Tuning a minibinder against an AraC-type domain

The target is an AraC-type arabinose-binding/dimerisation domain-containing protein from Burkholderiales.

Target sequence: MHIFQHAHLPTLRLEGEQCLAAADQRLGLQGFEVWLRSLAPGAHTQILQHAGELVVLAQSGSGKLLIAGGPQRFQGPCTLLIPPQAPFQIVNHGTQPLQLVWVHTRAPQPCAS

Starting binder: MSKSMKAFIKSFQLYVKYGSPEIAYKEHEKWAKENGISEEIFESIVDLAGFSVELLKDMAENN

The two are predicted to dock like this:
């Protein structure tokens, strides 16, 4: 078992999105990463896609998942299963922070197209 | 999906569902035994899931 020192975990701030890596390959977890992301009211992610497996756990708040087949509204607590290679975007049109945990084998990338 | 990744997702879901670390741990341990998750993997995943839930709550309370 390893000691996780929370004060040294990196924090990234992107326009209305607060990101924190809870575990990465440095923390000894095998083959996946966990990222904590908070979307402020009115915020959205970039349009992203992921080559591997991506699961988004919504702890609290509500939003929309924009993905092929049409927009899907959701409210936490819930789980979003993002198909590999599918472009997607998460939007917080609500009045509360949308609290998400992203579990993936590789970080999602902005769509190049 | 790796066994470790599935176990983390399950641990997080149980933690959020029950809102009690003690209850979530017991339910996750039961699930892990039923799904053949080794004790070493289970302990690491439970620790990470608990940290993730608590850290996310701290982030949410300030934004």
């Amino acid at each position: 078992m390893h000691i996780f020192q929370h004060a040294h975990l990196p924090t990234l701030r992107l326009e209305g999105e607060q990101c924190l890596a809870a575990a990465d390959q440095r923390l000894g977890l095998q083959g996946f990463e966990v990222w904590l992301r908070s979307l402020a009211p009115g915020a959205h992610t970039q349009i992203l896609q992921h080559a591997g497996e991506l699961v988004v756990l919504a702890q609290s708040g509500s939003g929309k998942l924009l993905i092929a087949g049409g927009p899907q509204r959701f409210q936490g607590p819930c789980t979003l299963l993002i198909p590999p290679q599918a472009p997607f975007q998460i939007v917080n049109h609500g009045t509360q922070p949308l609290q998400l945990v992203w579990v993936h084998t590789r970080a999602p990338q902005p769509c190049a197209s | 999906m790796s066994k470790s990744m599935k176990a983390f997702i399950k641990s997080f879901q149980l933690y959020v569902k029950y809102g009690s670390p003690e209850i979530a741990y017991k339910e996750h341990e039961k699930w892990a035994k039923e799904n053949g998750i080794s004790e070493e993997i289970f302990e690491s995943i439970v620790d990470l899931a608990g940290f993730s839930v608590e850290l996310l709550k701290d982030m949410a309370e300030n934004n």

Every structure and outcome here is a computed prediction, with no experimental test behind it.

Problem: Does Phe51Asp + Leu56Asn make the starting binder bind more strongly?

Solution: Yes, stronger binding is predicted, and this candidate becomes the incumbent, the base for further changes. Both positions lie in the binder's third helix. Asp51 rests against target His6, as phenylalanine did. Asn56 gives up some of leucine's packing but forms hydrogen bonds with target Gln59, Gln99 and the Leu100 backbone. An amide plausibly suits these polar partners, though either change could explain the gain.

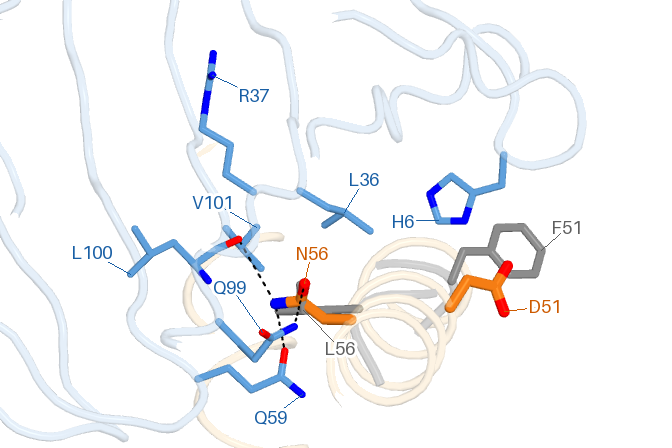
Leu56Asn and Phe51Asp near target His6, Gln59 and Gln99, with old side chains gray, new ones orange and target residues blue. Here and below, any dashes link polar atoms that lie close in one sampled model; the text goes by what most predictions agree on, which may be fewer bonds.

Problem: What does Asn56Gln do to affinity?

Solution: It lowers predicted affinity, so Asn56 stays. Glutamine keeps the hydrogen bond to the target's Leu100 backbone but loses those to Gln59 and Gln99. Its extra carbon probably carries the amide out of position.

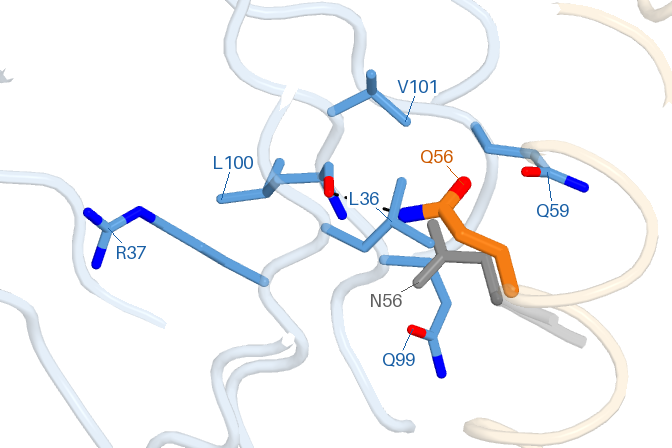
Asn56Gln beside target Gln59, Gln99 and Leu100.

Problem: What's the verdict on Phe8Met + Val53Thr?

Solution: Unfavourable, with far weaker predicted binding and no reliable model of the complex. In the incumbent, first-helix Phe8 covers target Phe32, Val34, Val101 and Val103, while the binder's Val53 backbone hydrogen-bonds to target Gln59. Disturbing either site could be responsible.

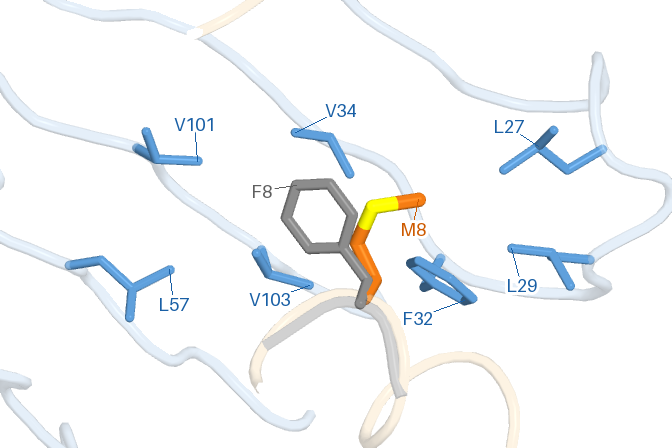
Phe8Met among target Phe32, Val34, Val101 and Val103.

Problem: Does Met5Leu + Val16Asn + Ser44Glu + Met59Leu strengthen binding?

Solution: No, predicted binding weakens sharply, and the binder's placement becomes uncertain. The incumbent's Met5 lies against target Phe32, Glu53 and Val103, its Val16 against target Pro77, and its Met59 around target Leu20 and Leu36. Branched leucines may fit less readily than flexible methionines, but the effects cannot be separated.

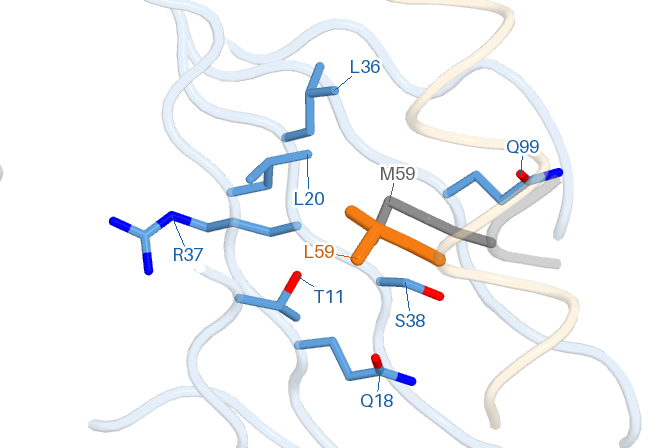
Met59Leu near target Gln18, Leu20 and Leu36.

Problem: What does Leu48Lys do to affinity?

Solution: It lowers it in the model. This third-helix position still touches target Leu27 but leaves His6, and binder Asn56 loses its hydrogen bonds to target Gln99. A charge may be unwelcome beside a nonpolar neighbour like target Leu27.

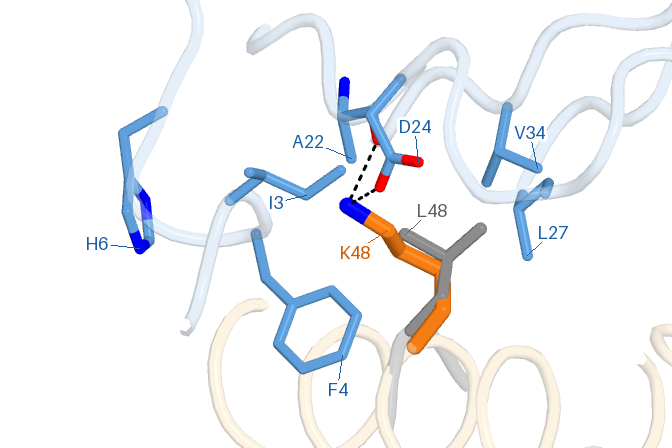
Leu48Lys near target His6 and Leu27.

Problem: What's the verdict on Ala60Asp?

Solution: Unfavourable, with weaker binding expected. Alanine, late in the third helix, tucks against target Gln99, whereas aspartate finds no lasting partner. Binder Asn56 also loses hydrogen bonds, suggesting that a small, uncharged side chain suits this corner.

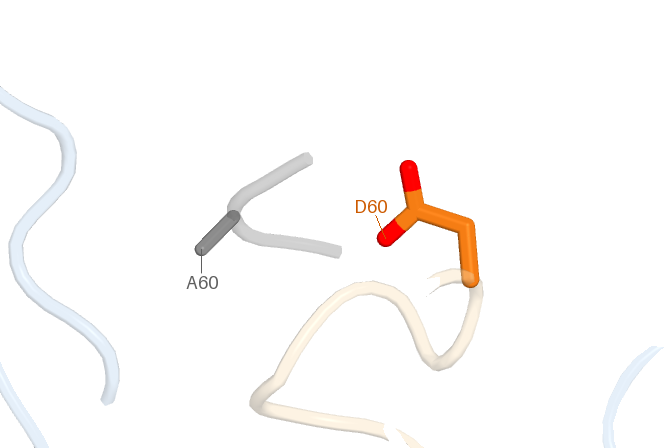
Ala60Asp, with the old binder laid onto the new pose and no target residue close enough to draw.

Problem: Does Leu48His + Leu55Val + Met59His + Ala60Tyr bring stronger binding than the incumbent's?

Solution: No, modelled binding is much weaker, with no dependable bound arrangement. All four positions belong to the third helix's contact face, where binder Leu55 and Met59 share target Leu20 and Leu36. Changing their shapes and polarity together probably spoils the fit.

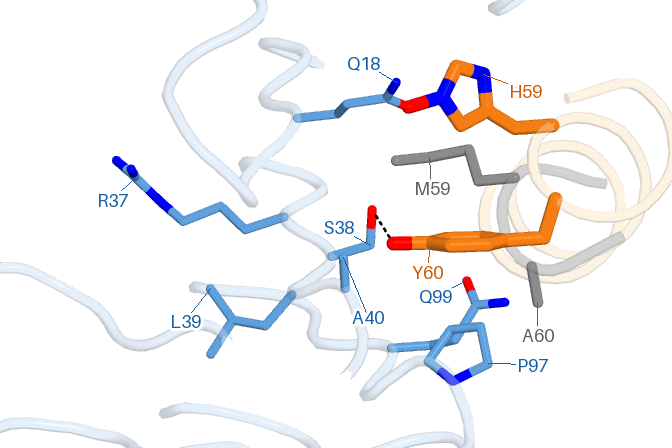
Met59His and Ala60Tyr near target Gln18, Pro97 and Gln99.

Problem: What does Ser4Asp + Phe12Tyr + Leu48Tyr + Lys57Leu do to affinity?

Solution: Predicted affinity falls steeply, and the new contacts cannot be trusted. The incumbent's Ser4 and Lys57 only graze the target, but its Phe12 sits on target Leu57, Gln59 and Val101, and its Leu48 on target His6 and Leu27. The tyrosines could crowd these sites, though neither is tested alone.

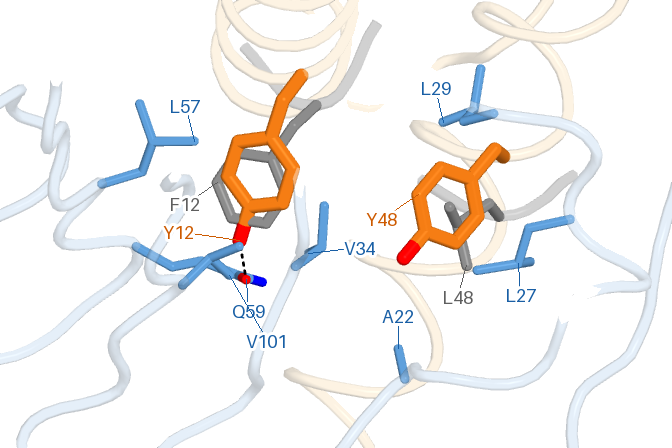
Leu48Tyr and Phe12Tyr near target Leu27, Leu57 and Val101.

Problem: What's the verdict on Ser44Glu alone?

Solution: Favourable: predicted binding improves, and the change is kept. Neither residue holds a steady target contact from this third-helix position. Binder Val53 gains packing against target Gln59, but the contacts offer no direct explanation.

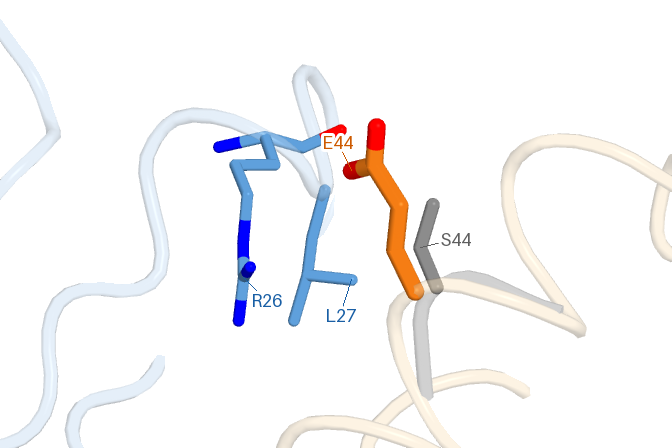
Ser44Glu with target Arg26 and Leu27.

Problem: Does Ser2Leu + Met5Tyr + Val16Gln + Met59Leu tighten binding?

Solution: No, computed binding is far weaker, and no convincing complex emerges. Binder Ser2 hardly meets the target, while Met5, Val16 and Met59 all provide packing. Replacing that trio has now gone badly twice, hinting that at least one of them matters.

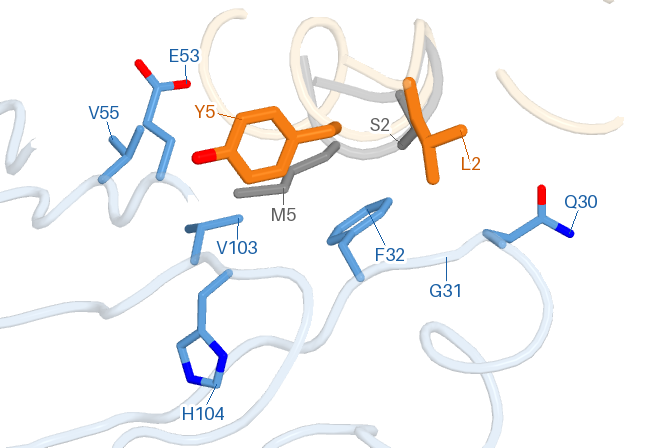
Met5Tyr and Ser2Leu near target Phe32, Glu53 and Val103.

Problem: What does Met1His + Asn56Ser + Lys57Thr + Asn63Gln do to affinity?

Solution: It lowers expected affinity. His1 and Thr57 hydrogen-bond to target Glu53 and Gln59 respectively, but the short Ser56 misses the target's Leu100 backbone. Gln63 trades a hydrogen bond with target Ser38 for contact with Pro97. The new bonds apparently fail to repay the losses.

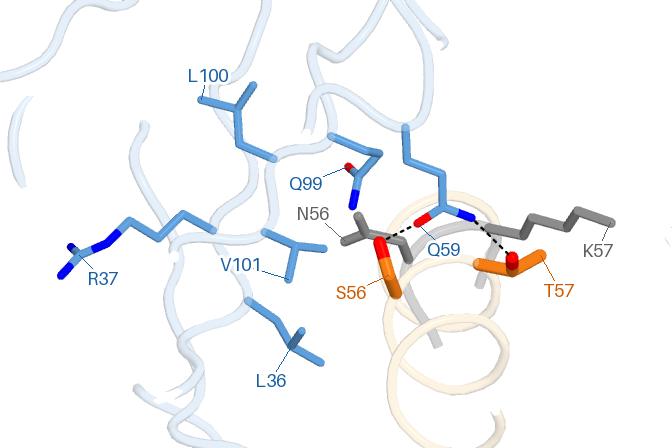
Asn56Ser and Lys57Thr beside target Gln59, Gln99 and Leu100.

Problem: What's the verdict on Met1Arg + Ser2Asn + Gln13His + Ile45Leu?

Solution: Unfavourable, with much weaker predicted binding. Arg1 loses methionine's hold on target Glu53, despite their opposite charges. His13 preserves the hydrogen bond to target Thr79, and Asn2 and Leu45 merely brush the surface. The lost terminal contact may contribute, but hardly explains so large a drop.

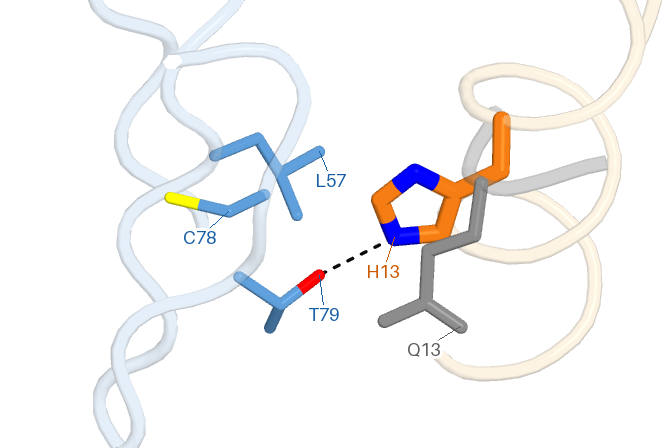
Gln13His near target Leu57 and Thr79.

Problem: Does Asp47Trp bring stronger binding?

Solution: No, binding is predicted to weaken. Aspartate has no stable target partner at this third-helix position, and the bulky tryptophan only skims target Met1. The contacts leave the cause unclear.

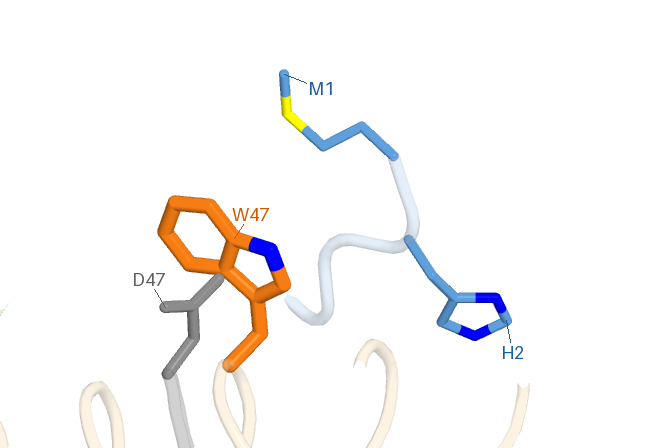
Asp47Trp near target Met1 and His2.

Problem: What does Met1Lys + Phe12Met + Ile41Phe + Leu48Glu do to affinity?

Solution: It greatly lowers modelled affinity and leaves the binding mode unresolved. The binder loses its aromatic ring against target Leu57 and Val101, and gains a charge where Leu48 lightly touched target Ala22, Ala23 and Val34. Both are plausible costs, though neither is isolated.

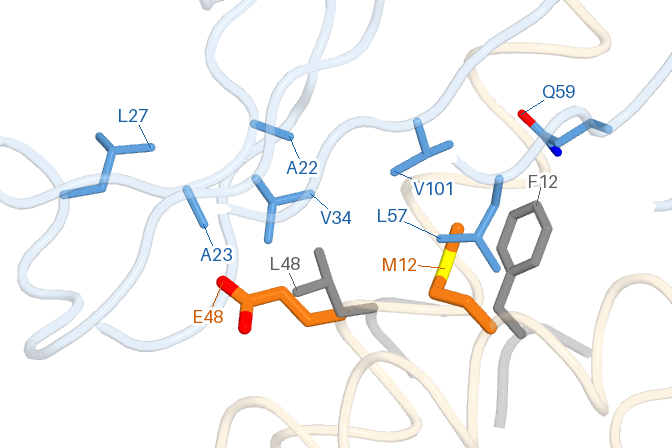
Phe12Met and Leu48Glu near target Ala22, Val34, Leu57 and Val101.

Problem: What's the verdict on Phe12Leu?

Solution: Unfavourable: computed binding weakens. Leucine retains contact with target Val101 but not Leu57 or Gln59, and binder Phe8 loses touch with target Val101. Being hydrophobic seems insufficient here without the ring's reach.

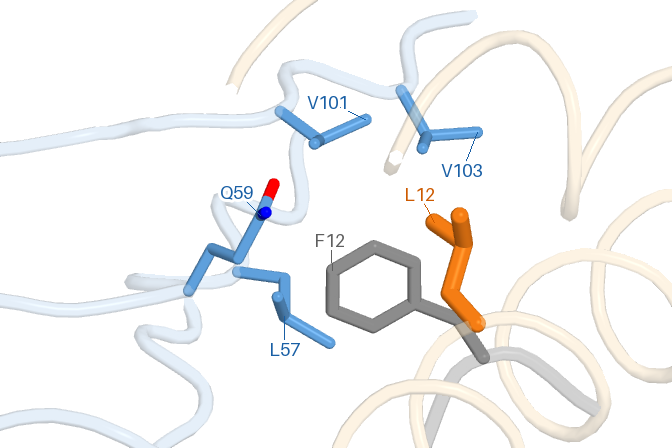
Phe12Leu beside target Leu57, Gln59 and Val101.

Problem: Does His28Phe strengthen binding?

Solution: Yes, stronger binding is predicted, making this the incumbent. Position 28, in the second helix, has no persistent target contact before or after, although binder Asn63 gains a hydrogen bond to target Gln18. Phenylalanine might steady the binder's own fold, but the contacts do not establish that.

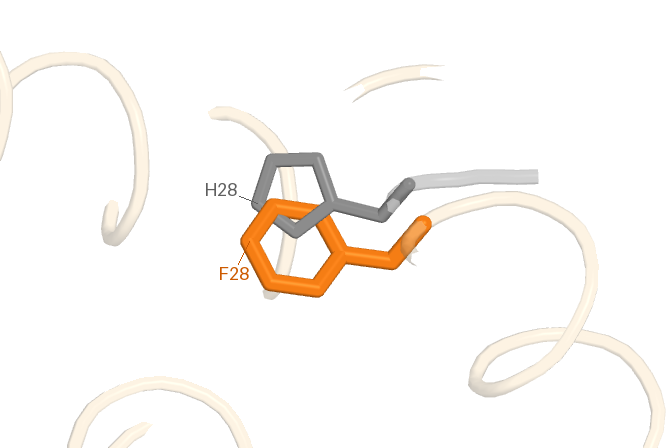
His28Phe, with no target residue near enough to draw.

Problem: What does Phe8Val + Ser11Ala + Asp47Trp + Asn56Leu do to affinity?

Solution: It raises predicted affinity greatly, and all four changes are kept. Val8 touches only target Phe32, while binder Phe12 picks up target Val34 and binder Met5 adds target His104 and Thr105. The smaller side chain may let the first helix settle differently. Leu56 replaces hydrogen bonds with packing against target Gln59, Gln99 and Leu100, so those bonds appear dispensable here. Ala11 and Trp47 make no steady target contact. No single change can take the credit, and Asp47Trp was unfavourable alone.

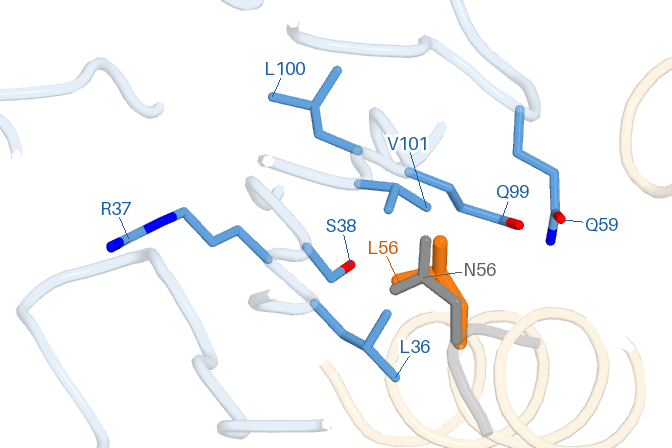
Asn56Leu beside target Gln59, Gln99 and Leu100.

Problem: What's the verdict on Met5Phe?

Solution: Unfavourable, with weaker predicted binding, so Met5 stays. Phenylalanine keeps methionine's contacts with target Phe32, Val103, His104 and Thr105 and adds Glu53. Lost contacts cannot explain this result; perhaps a rigid ring fits less comfortably than a flexible chain.

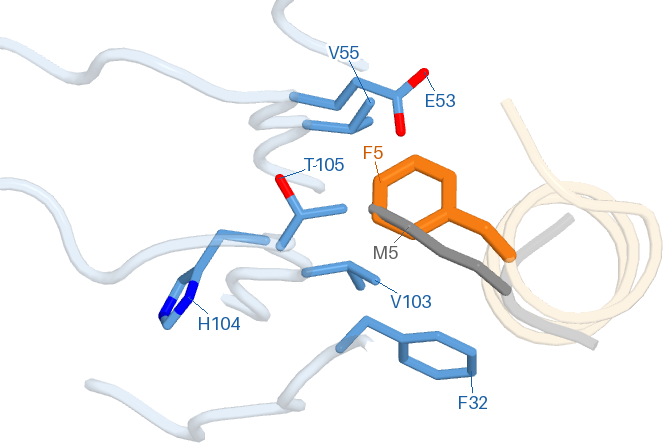
Met5Phe among target Phe32, Glu53, Val103 and His104.

The best design overall carries Phe8Val + Ser11Ala + His28Phe + Ser44Glu + Asp47Trp + Phe51Asp, with position 56 back at leucine. It is predicted to bind far better than the start, through a confidently modelled interface.

Final binder: MSKSMKAVIKAFQLYVKYGSPEIAYKEFEKWAKENGISEEIFEEIVWLAGDSVELLKDMAENN

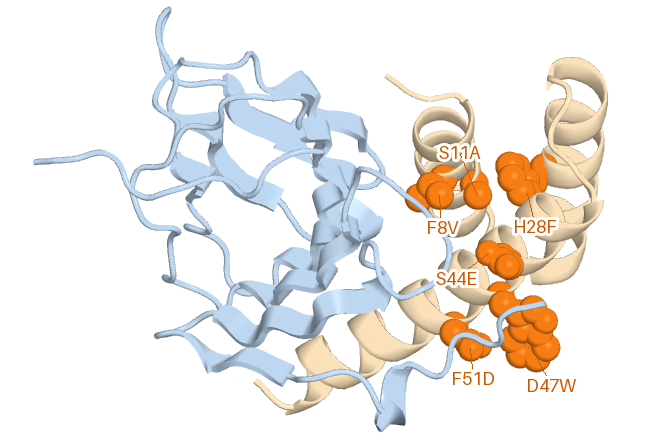
The final complex, with the target pale blue, the binder pale orange and side chains that differ from the start as orange spheres.

The predictions favor two largely hydrophobic helix faces laid across the target's strands. On the binder's first helix, that means flexible Met5 against target Phe32 and Val103, Ile9 against target Val55, and aromatic Phe12 across target Val34, Leu57 and Val101. Position 8 can be as small as valine in suitable company. On the third helix, the favored pattern is nonpolar Leu48, Leu55 and Met59, the latter two over target Leu20 and Leu36, with small Ala60 beside target Gln99. Position 56 can use asparagine's hydrogen bonds or leucine's packing, depending on context. Around this core, the binder's Met1 backbone hydrogen-bonds to target Glu53, its Gln13 to target Thr79, and its Asn63 to target Gln18 and Ser38.

The models also favor Glu44 and Phe28 in the binder, although neither grips the target. They argue against lysine at 48, aspartate at 60, glutamine at 56, leucine at 12 and phenylalanine at 5, and usually against replacing several packing residues at once.